# Edits to a minibinder against a putative N-acetyl-LL-diaminopimelate aminotransferase

The target was a putative bacterial N-acetyl-LL-diaminopimelate aminotransferase.

Target sequence: MRRRFITDGFNKLGLTCFEPQGAFYVFPCIAGTGLTSDEFCEKLLADQHVAVVPGNAFGESGEGYIRVSYCYSIKHIKEALARIEKFIQNNDWKEIQ

Starting binder sequence: PPESPLDRPVLLVPNHGPMTADQLRQQLIGIATVQRMVAKLKSARIRRRFQRKLAAQERRTEEALARA

All structures and binding outcomes described here were predicted by computation, and none was measured in an experiment.

## Design 1: I46V

I46V, in the binder's second helix, left predicted affinity essentially unchanged from the parent, here the starting design. Isoleucine had packed against target H49, and valine, one carbon smaller, did the same. The extra carbon apparently added little. The edit was not kept.

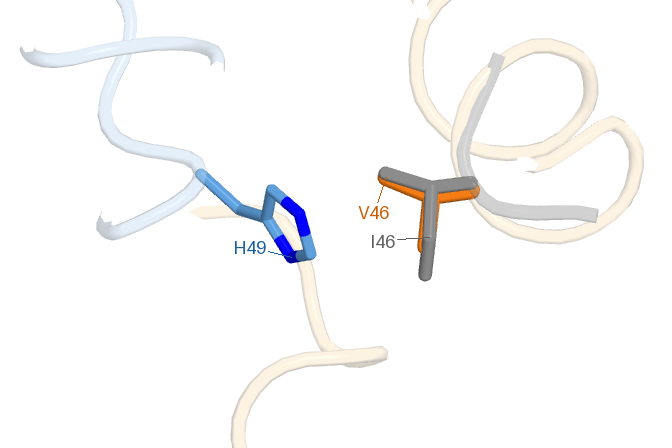
The I46V edit beside target H49, with the old side chain in gray, the new one in orange and the target in blue. In every panel, a dashed line is a polar contact in that particular model; the discussion ignores those that don't recur across predictions.

## Design 2: L6V, L12I and L41F

Predicted affinity fell with L6V, L12I and L41F, all in binder loops. L6 had packed against target Q48 and R83 and hydrogen-bonded through its backbone to H49, whereas valine only grazed H49. I12 retained the backbone pairing with target A51 but lost that with S69, along with the packing against Y72 and A80. F41 added target H49 to leucine's contacts with L45 and A46.

Binder V10 also lost target H76 and A80. A loosened N-terminal loop may explain the fall, although no single edit could be blamed. The parent was retained.

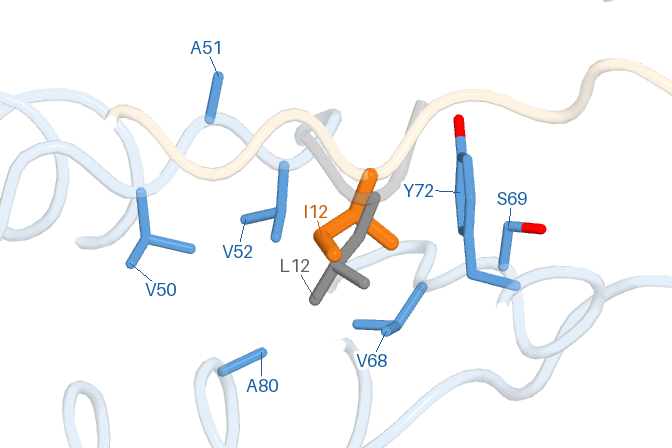
The L12I edit among target V50, A51, V52, V68, S69, Y72 and A80.

## Design 3: L6I

On its own, L6I made no appreciable difference to predicted affinity. Isoleucine preserved this loop position's packing against target Q48 and its backbone hydrogen bond to H49, but no longer packed against R83. That contact therefore seemed dispensable. The edit was not carried forward.

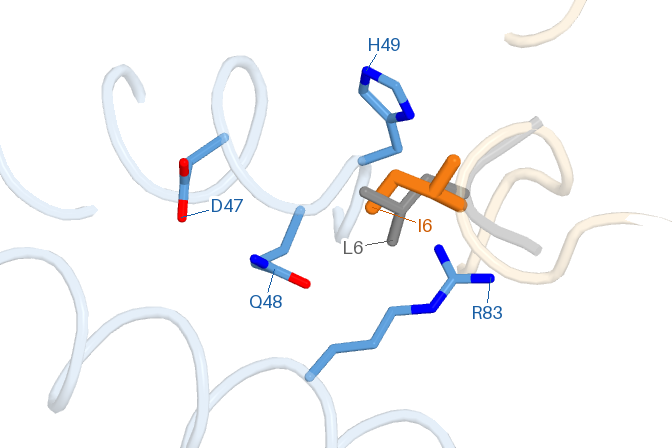
The L6I edit near target D47, Q48, H49 and R83.

## Design 4: V10A, M37L and K40F

Combining V10A in the N-terminal loop with M37L and K40F in the first helix lowered predicted affinity. Binder V10 had paired its backbone with target H49 and A51 and packed against V50, H76, A80 and R83; alanine only brushed A51 and Y72. L37 kept methionine's contacts with target C41 and E42, while F40 gave up lysine's salt bridge to E42 and found no steady partner.

Binder L6 also lost its hold on target Q48 and H49. Either the detached loop or the missing charge pair could have contributed, and all three edits were discarded.

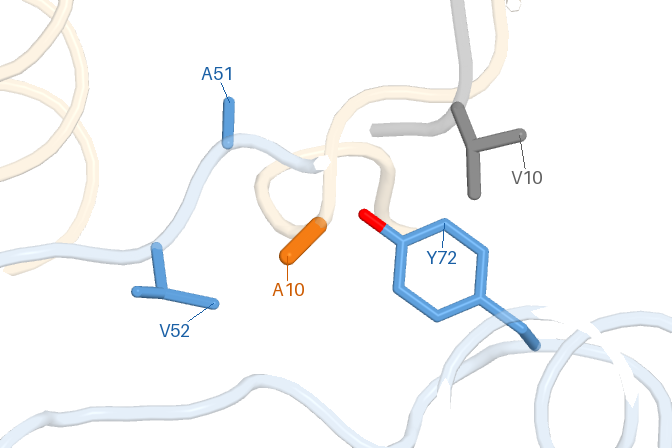
The V10A edit near target A51, V52 and Y72, with the parent superimposed on the new pose.

## Design 5: L6A

With L6A, predicted affinity stayed about level. Alanine lost leucine's packing against target Q48 and R83 but maintained the backbone hydrogen bond to H49. The side chain at this loop position thus appeared to contribute little. The parent remained in place.

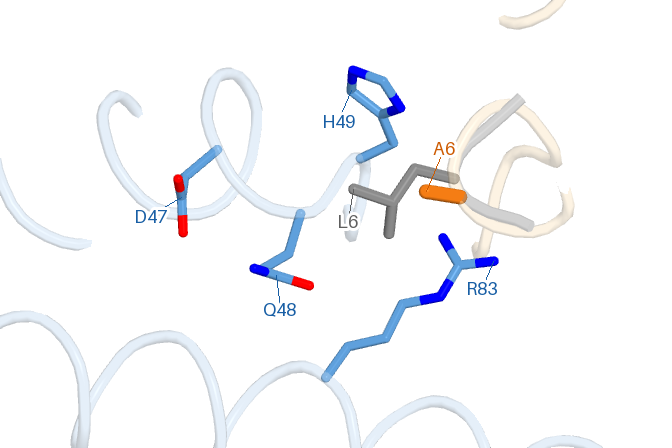
The L6A edit beside target D47, Q48, H49 and R83.

## Design 6: P14A, G17L and M19Q

P14A, G17L and M19Q, in the loop preceding the binder's first helix, raised predicted affinity. P14 had packed against target Y25, R67 and S69, whereas A14 made a backbone hydrogen bond to Y72. Positions 17 and 19 had no steady target contact before or after. Nearby, binder V13 gained a backbone hydrogen bond to target R67, and binder N15 packed against target C71 and bonded to its backbone.

Replacing proline frees a backbone NH and relaxes the chain, while replacing glycine restricts it, so the loop may have settled into a better-fitting shape. The individual contributions were not separated. This design became the parent.

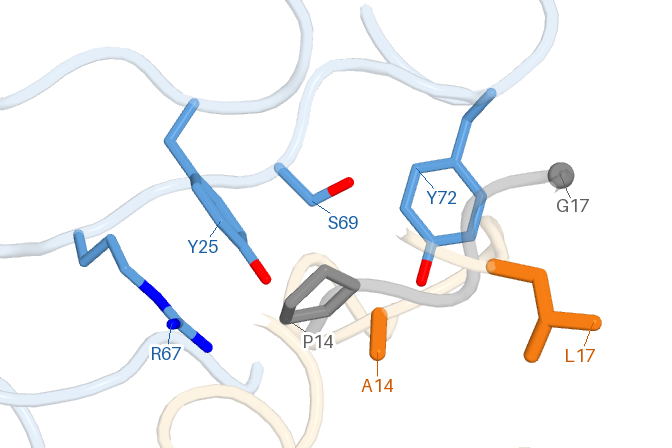
The P14A and G17L edits, shown with target Y25, R67, S69 and Y72.

## Design 7: L6S, L12Y and G30A

A fall in predicted affinity followed L6S, L12Y and G30A. S6 kept only the backbone hydrogen bond to target H49. Y12 preserved leucine's contacts, added target V50 and bonded to the backbone of H76. In the first helix, A30 packed against target V53 and F58, which glycine had scarcely reached.

However, binder V10 lost its packing against target H76 and A80, and binder L11 lost its backbone bond to H76. The bulky tyrosine may have displaced these neighbors, though it was not tested alone. The edits were dropped.

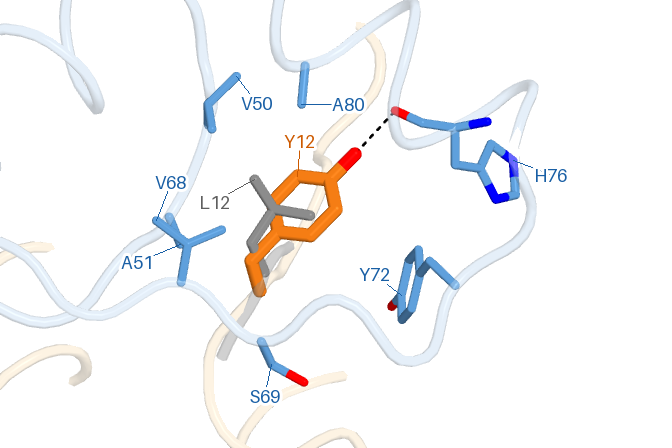
The L12Y edit among target V50, A51, V68, S69, Y72, H76 and A80.

## Design 8: L12I

Predicted affinity held steady with L12I alone. Like leucine, isoleucine paired its backbone with target A51 and S69 and packed against V52, V68, Y72 and A80; it also reached V50. This largely hydrophobic site seemed to accept either isomer, suggesting that the fall in design 2 depended on the other edits or on the earlier parent. The parent kept leucine.

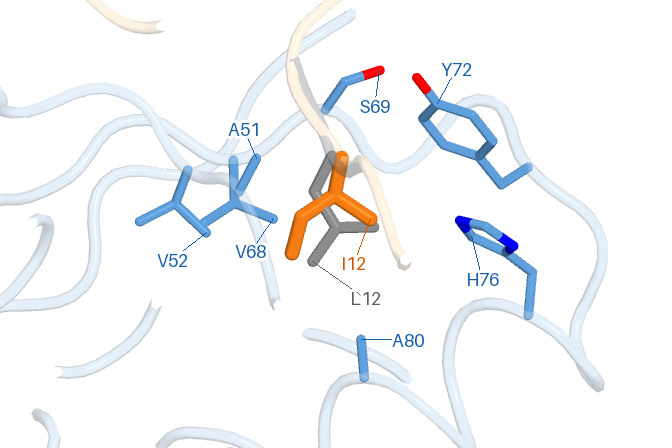
The L12I edit with target A51, V52, V68, S69, Y72, H76 and A80.

## Design 9: G30I

G30I, in the first helix, neither raised nor lowered predicted affinity noticeably. Isoleucine packed against target V53 and F58, where glycine had made only glancing contact. Meanwhile, binder I29 lost target F58, and hydrogen bonds from binder A14 to target Y72 and binder Q27 to target Y25 disappeared. Gains and losses may have canceled, and the edit was not adopted.

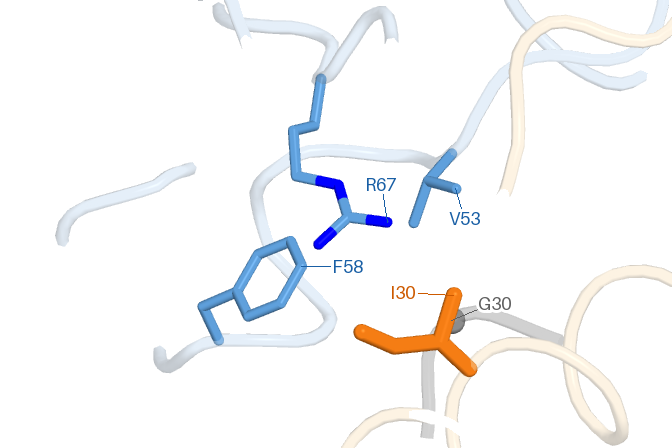
The G30I edit facing target V53, F58 and R67.

## Design 10: Q57I

Predicted affinity was much the same after Q57I in the second helix. Glutamine had hydrogen-bonded to target Y72, and isoleucine made no steady target contact. The bond was probably worth little, as is common when water can satisfy the same polar groups. The parent was unchanged.

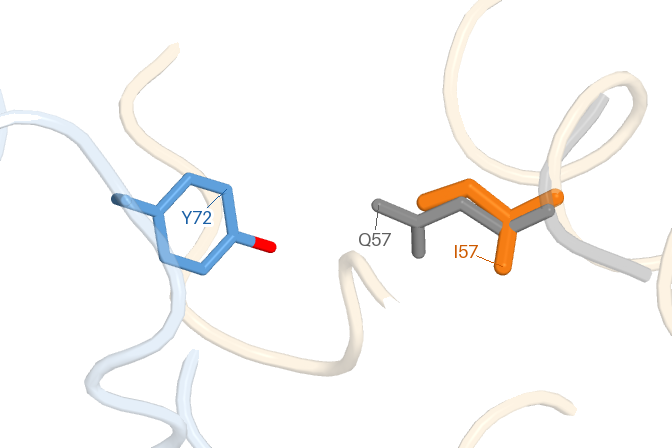
The Q57I edit near target Y72.

## Design 11: L41A, I46M and F50Y

L41A, I46M and F50Y together sent predicted affinity down sharply. In the parent, L41, in the loop between the helices, packed against target L45 and A46. On the second helix, I46 met target H49, and F50 met target L45, H49 and A51.

The variant could not be placed reliably on the target, so its contacts offered no explanation. Shrinking one side chain, making another more flexible and adding a hydroxyl to the third might have disrupted this hydrophobic cluster. None of the edits was kept.

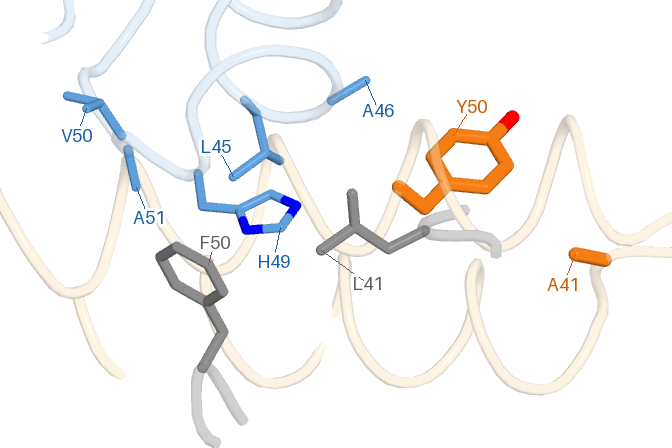
The F50Y and L41A edits near target L45, A46, H49, V50 and A51, with the variant superimposed on the parent's pose.

## Design 12: L6M

L6M had little effect on predicted affinity. Methionine reproduced leucine's packing against target Q48 and R83 and its backbone hydrogen bond to H49. As with isoleucine and alanine, the binder seemed indifferent to the side chain here. The edit was set aside.

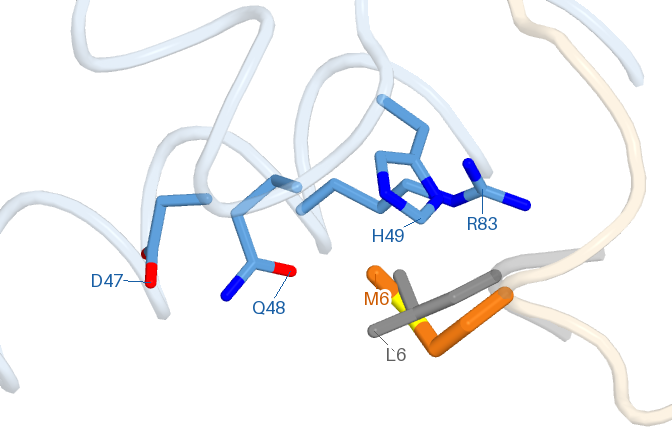
The L6M edit alongside target D47, Q48, H49 and R83.

## Design 13: R8Y, Q26F and V38G

The combination of R8Y, Q26F and V38G produced no clear shift in predicted affinity. In the N-terminal loop, Y8 retained the backbone hydrogen bond to target R83 and removed a positive charge from its vicinity. In the first helix, F26 packed against target F58, which glutamine had only skimmed, while G38 surrendered most of valine's contact with target L45. Binder V10 also lost target V50 and R83. Opposing effects may have balanced, or each may have been small. The parent stood.

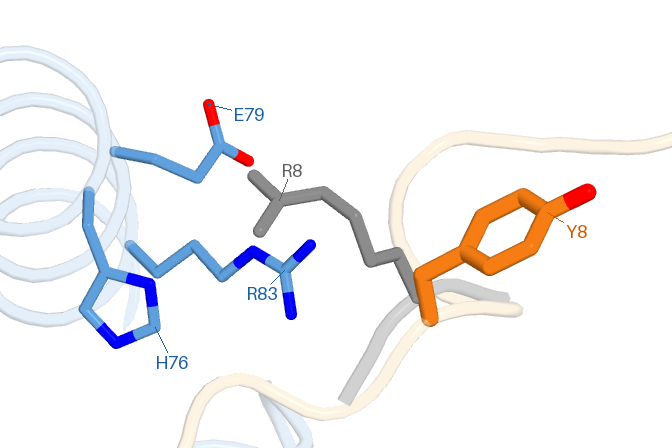
The R8Y edit near target H76, E79 and R83.

## Design 14: V10W, A14L and Q26I

V10W, A14L and Q26I reduced predicted affinity. W10 kept valine's contacts, added target E79 and bonded to the backbone of H76. L14 added a backbone hydrogen bond to target S69, and I26 packed against target F58. Elsewhere, binder N15 lost target C71, and binder Q27 lost its bond to target Y25.

The contacts did not clearly account for the fall. Tryptophan may have been too large for the valine site, but its effect was not isolated. The edits were discarded.

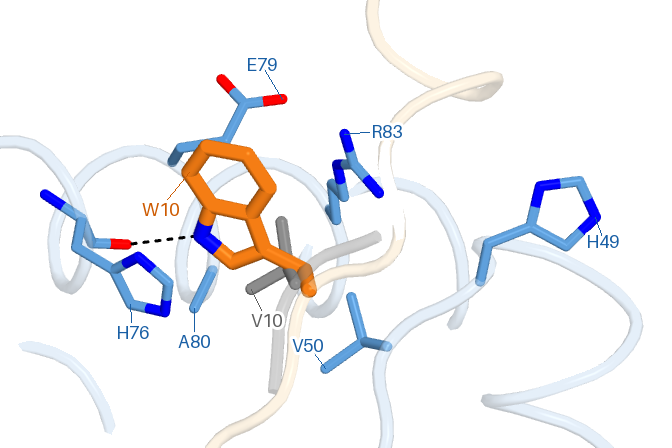
The V10W edit among target H49, V50, H76, E79, A80 and R83.

## Design 15: S4N

Predicted affinity rose with S4N, near the binder's N-terminus. Neither serine nor asparagine contacted the target steadily. Farther along the loop, binder A14 gained a backbone bond to target S69, and binder N15 and L17 replaced H16 against target F24, while N15 lost its packing on target Y72 and its bond to C71. The same rearrangement had brought no benefit in design 8, so the contacts did not explain the rise. This design became the parent.

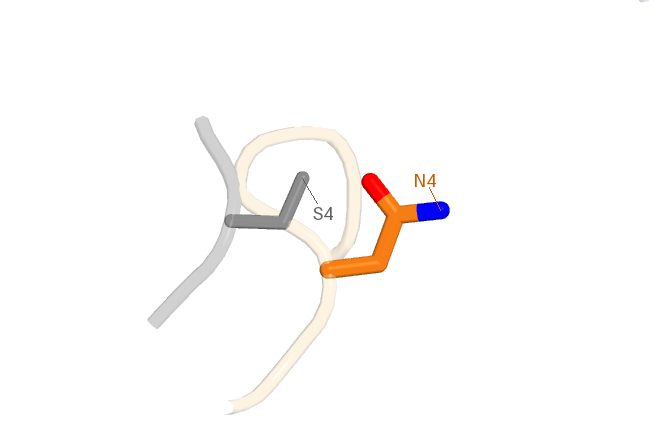
The S4N edit, with no target residue close enough to be shown.

## Design 16: A14R, Q19F and L41I

A steep drop in predicted affinity accompanied the loop edits A14R, Q19F and L41I. R14 kept alanine's backbone bonds to target S69 and Y72, packed against Y72 and bonded to the backbone of C71. F19 lost glutamine's contact with target F24 and only grazed A23. I41 held target L45 but lost A46.

Binder N15 and L17 also left target C71, and L17 left F24, although binder H16 moved onto both. A reshaped loop or poorer packing at position 41 may have been responsible. The parent was retained.

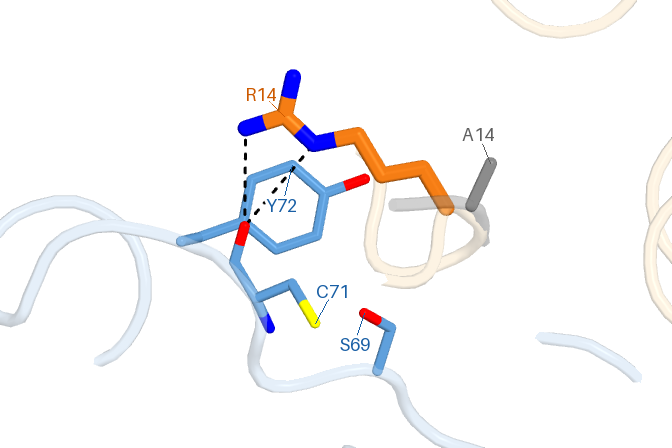
The A14R edit beside target S69, C71 and Y72.

## Design 17: F50G

F50G alone caused a large fall in predicted affinity. Phenylalanine had packed against target L45, H49 and A51, and glycine made no steady contact. Binder L6 also moved from target Q48, H49 and R83 onto L45. The ring probably both buried this patch and supported the surrounding arrangement, and glycine may additionally have destabilized the second helix. The edit was not kept.

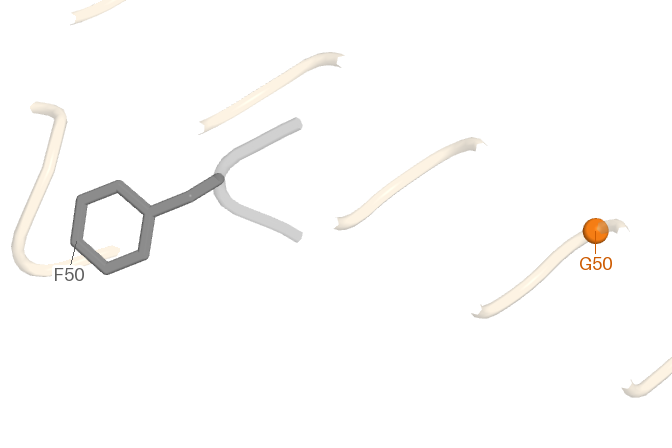
The F50G edit, with the parent superimposed on the new pose and no target residue close enough to be shown.

## Design 18: V10T, L12Y and T33V

With V10T, L12Y and T33V, predicted affinity fell markedly. T10 preserved the backbone pairing with target H49 and A51 but lost valine's packing against V50, H76, A80 and R83. Y12 reached target V50 and H76 but lost V52, and binder L11 again lost its backbone bond to target H76. In the first helix, V33 kept target P54 but lost A57.

A more polar residue at position 10 beside a bulkier one at 12 may have spoiled the fit, although the edits were not separated. None was carried forward.

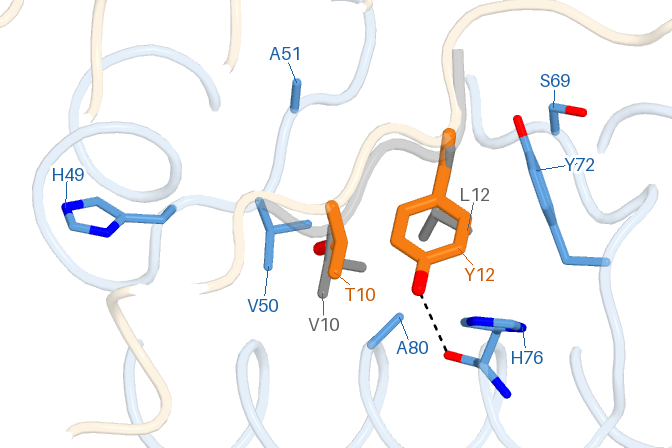
The L12Y and V10T edits among target H49, V50, A51, S69, Y72, H76 and A80.

## The best design

Design 15 was the best overall, carrying S4N, P14A, G17L and M19Q. Its predicted affinity was far above that of the starting design, and its interface was modelled with confidence.

Final binder sequence: PPENPLDRPVLLVANHLPQTADQLRQQLIGIATVQRMVAKLKSARIRRRFQRKLAAQERRTEEALARA

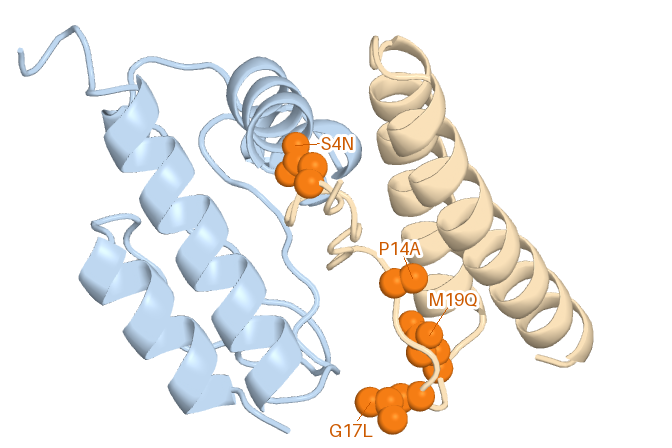
The final complex, with the target in pale blue, the binder in pale orange and side chains that differ from the start as orange spheres.

## What the predictions favored

The predictions favored an extended binder loop whose backbone paired with target H49, A51 and S69, with medium-sized aliphatic side chains at binder positions 10 and 12. Valine suited position 10, against target V50, H76, A80 and R83. Leucine or isoleucine suited position 12, against target V52, V68, Y72 and A80. Designs with alanine, threonine or tryptophan at 10, or tyrosine at 12, all lost predicted affinity, although each carried other edits.

They also favored a hydrophobic cover over target L45, A46, H49 and A51. Binder F50 had the clearest support, since removing its ring alone was very costly. Leucine was the safest choice at binder position 41, where every replacement came in a design of lower predicted affinity.

Both improvements arose in the binder's long N-terminal loop, from A14, L17 and Q19 as a set and from N4 for unclear reasons. Binder position 6 accepted several side chains, 46 accepted valine, and 30 and 57 accepted isoleucine, all without gain. The predictions argued against stripping the hydrophobic cover, crowding the paired loop, or assuming that an added contact would raise affinity.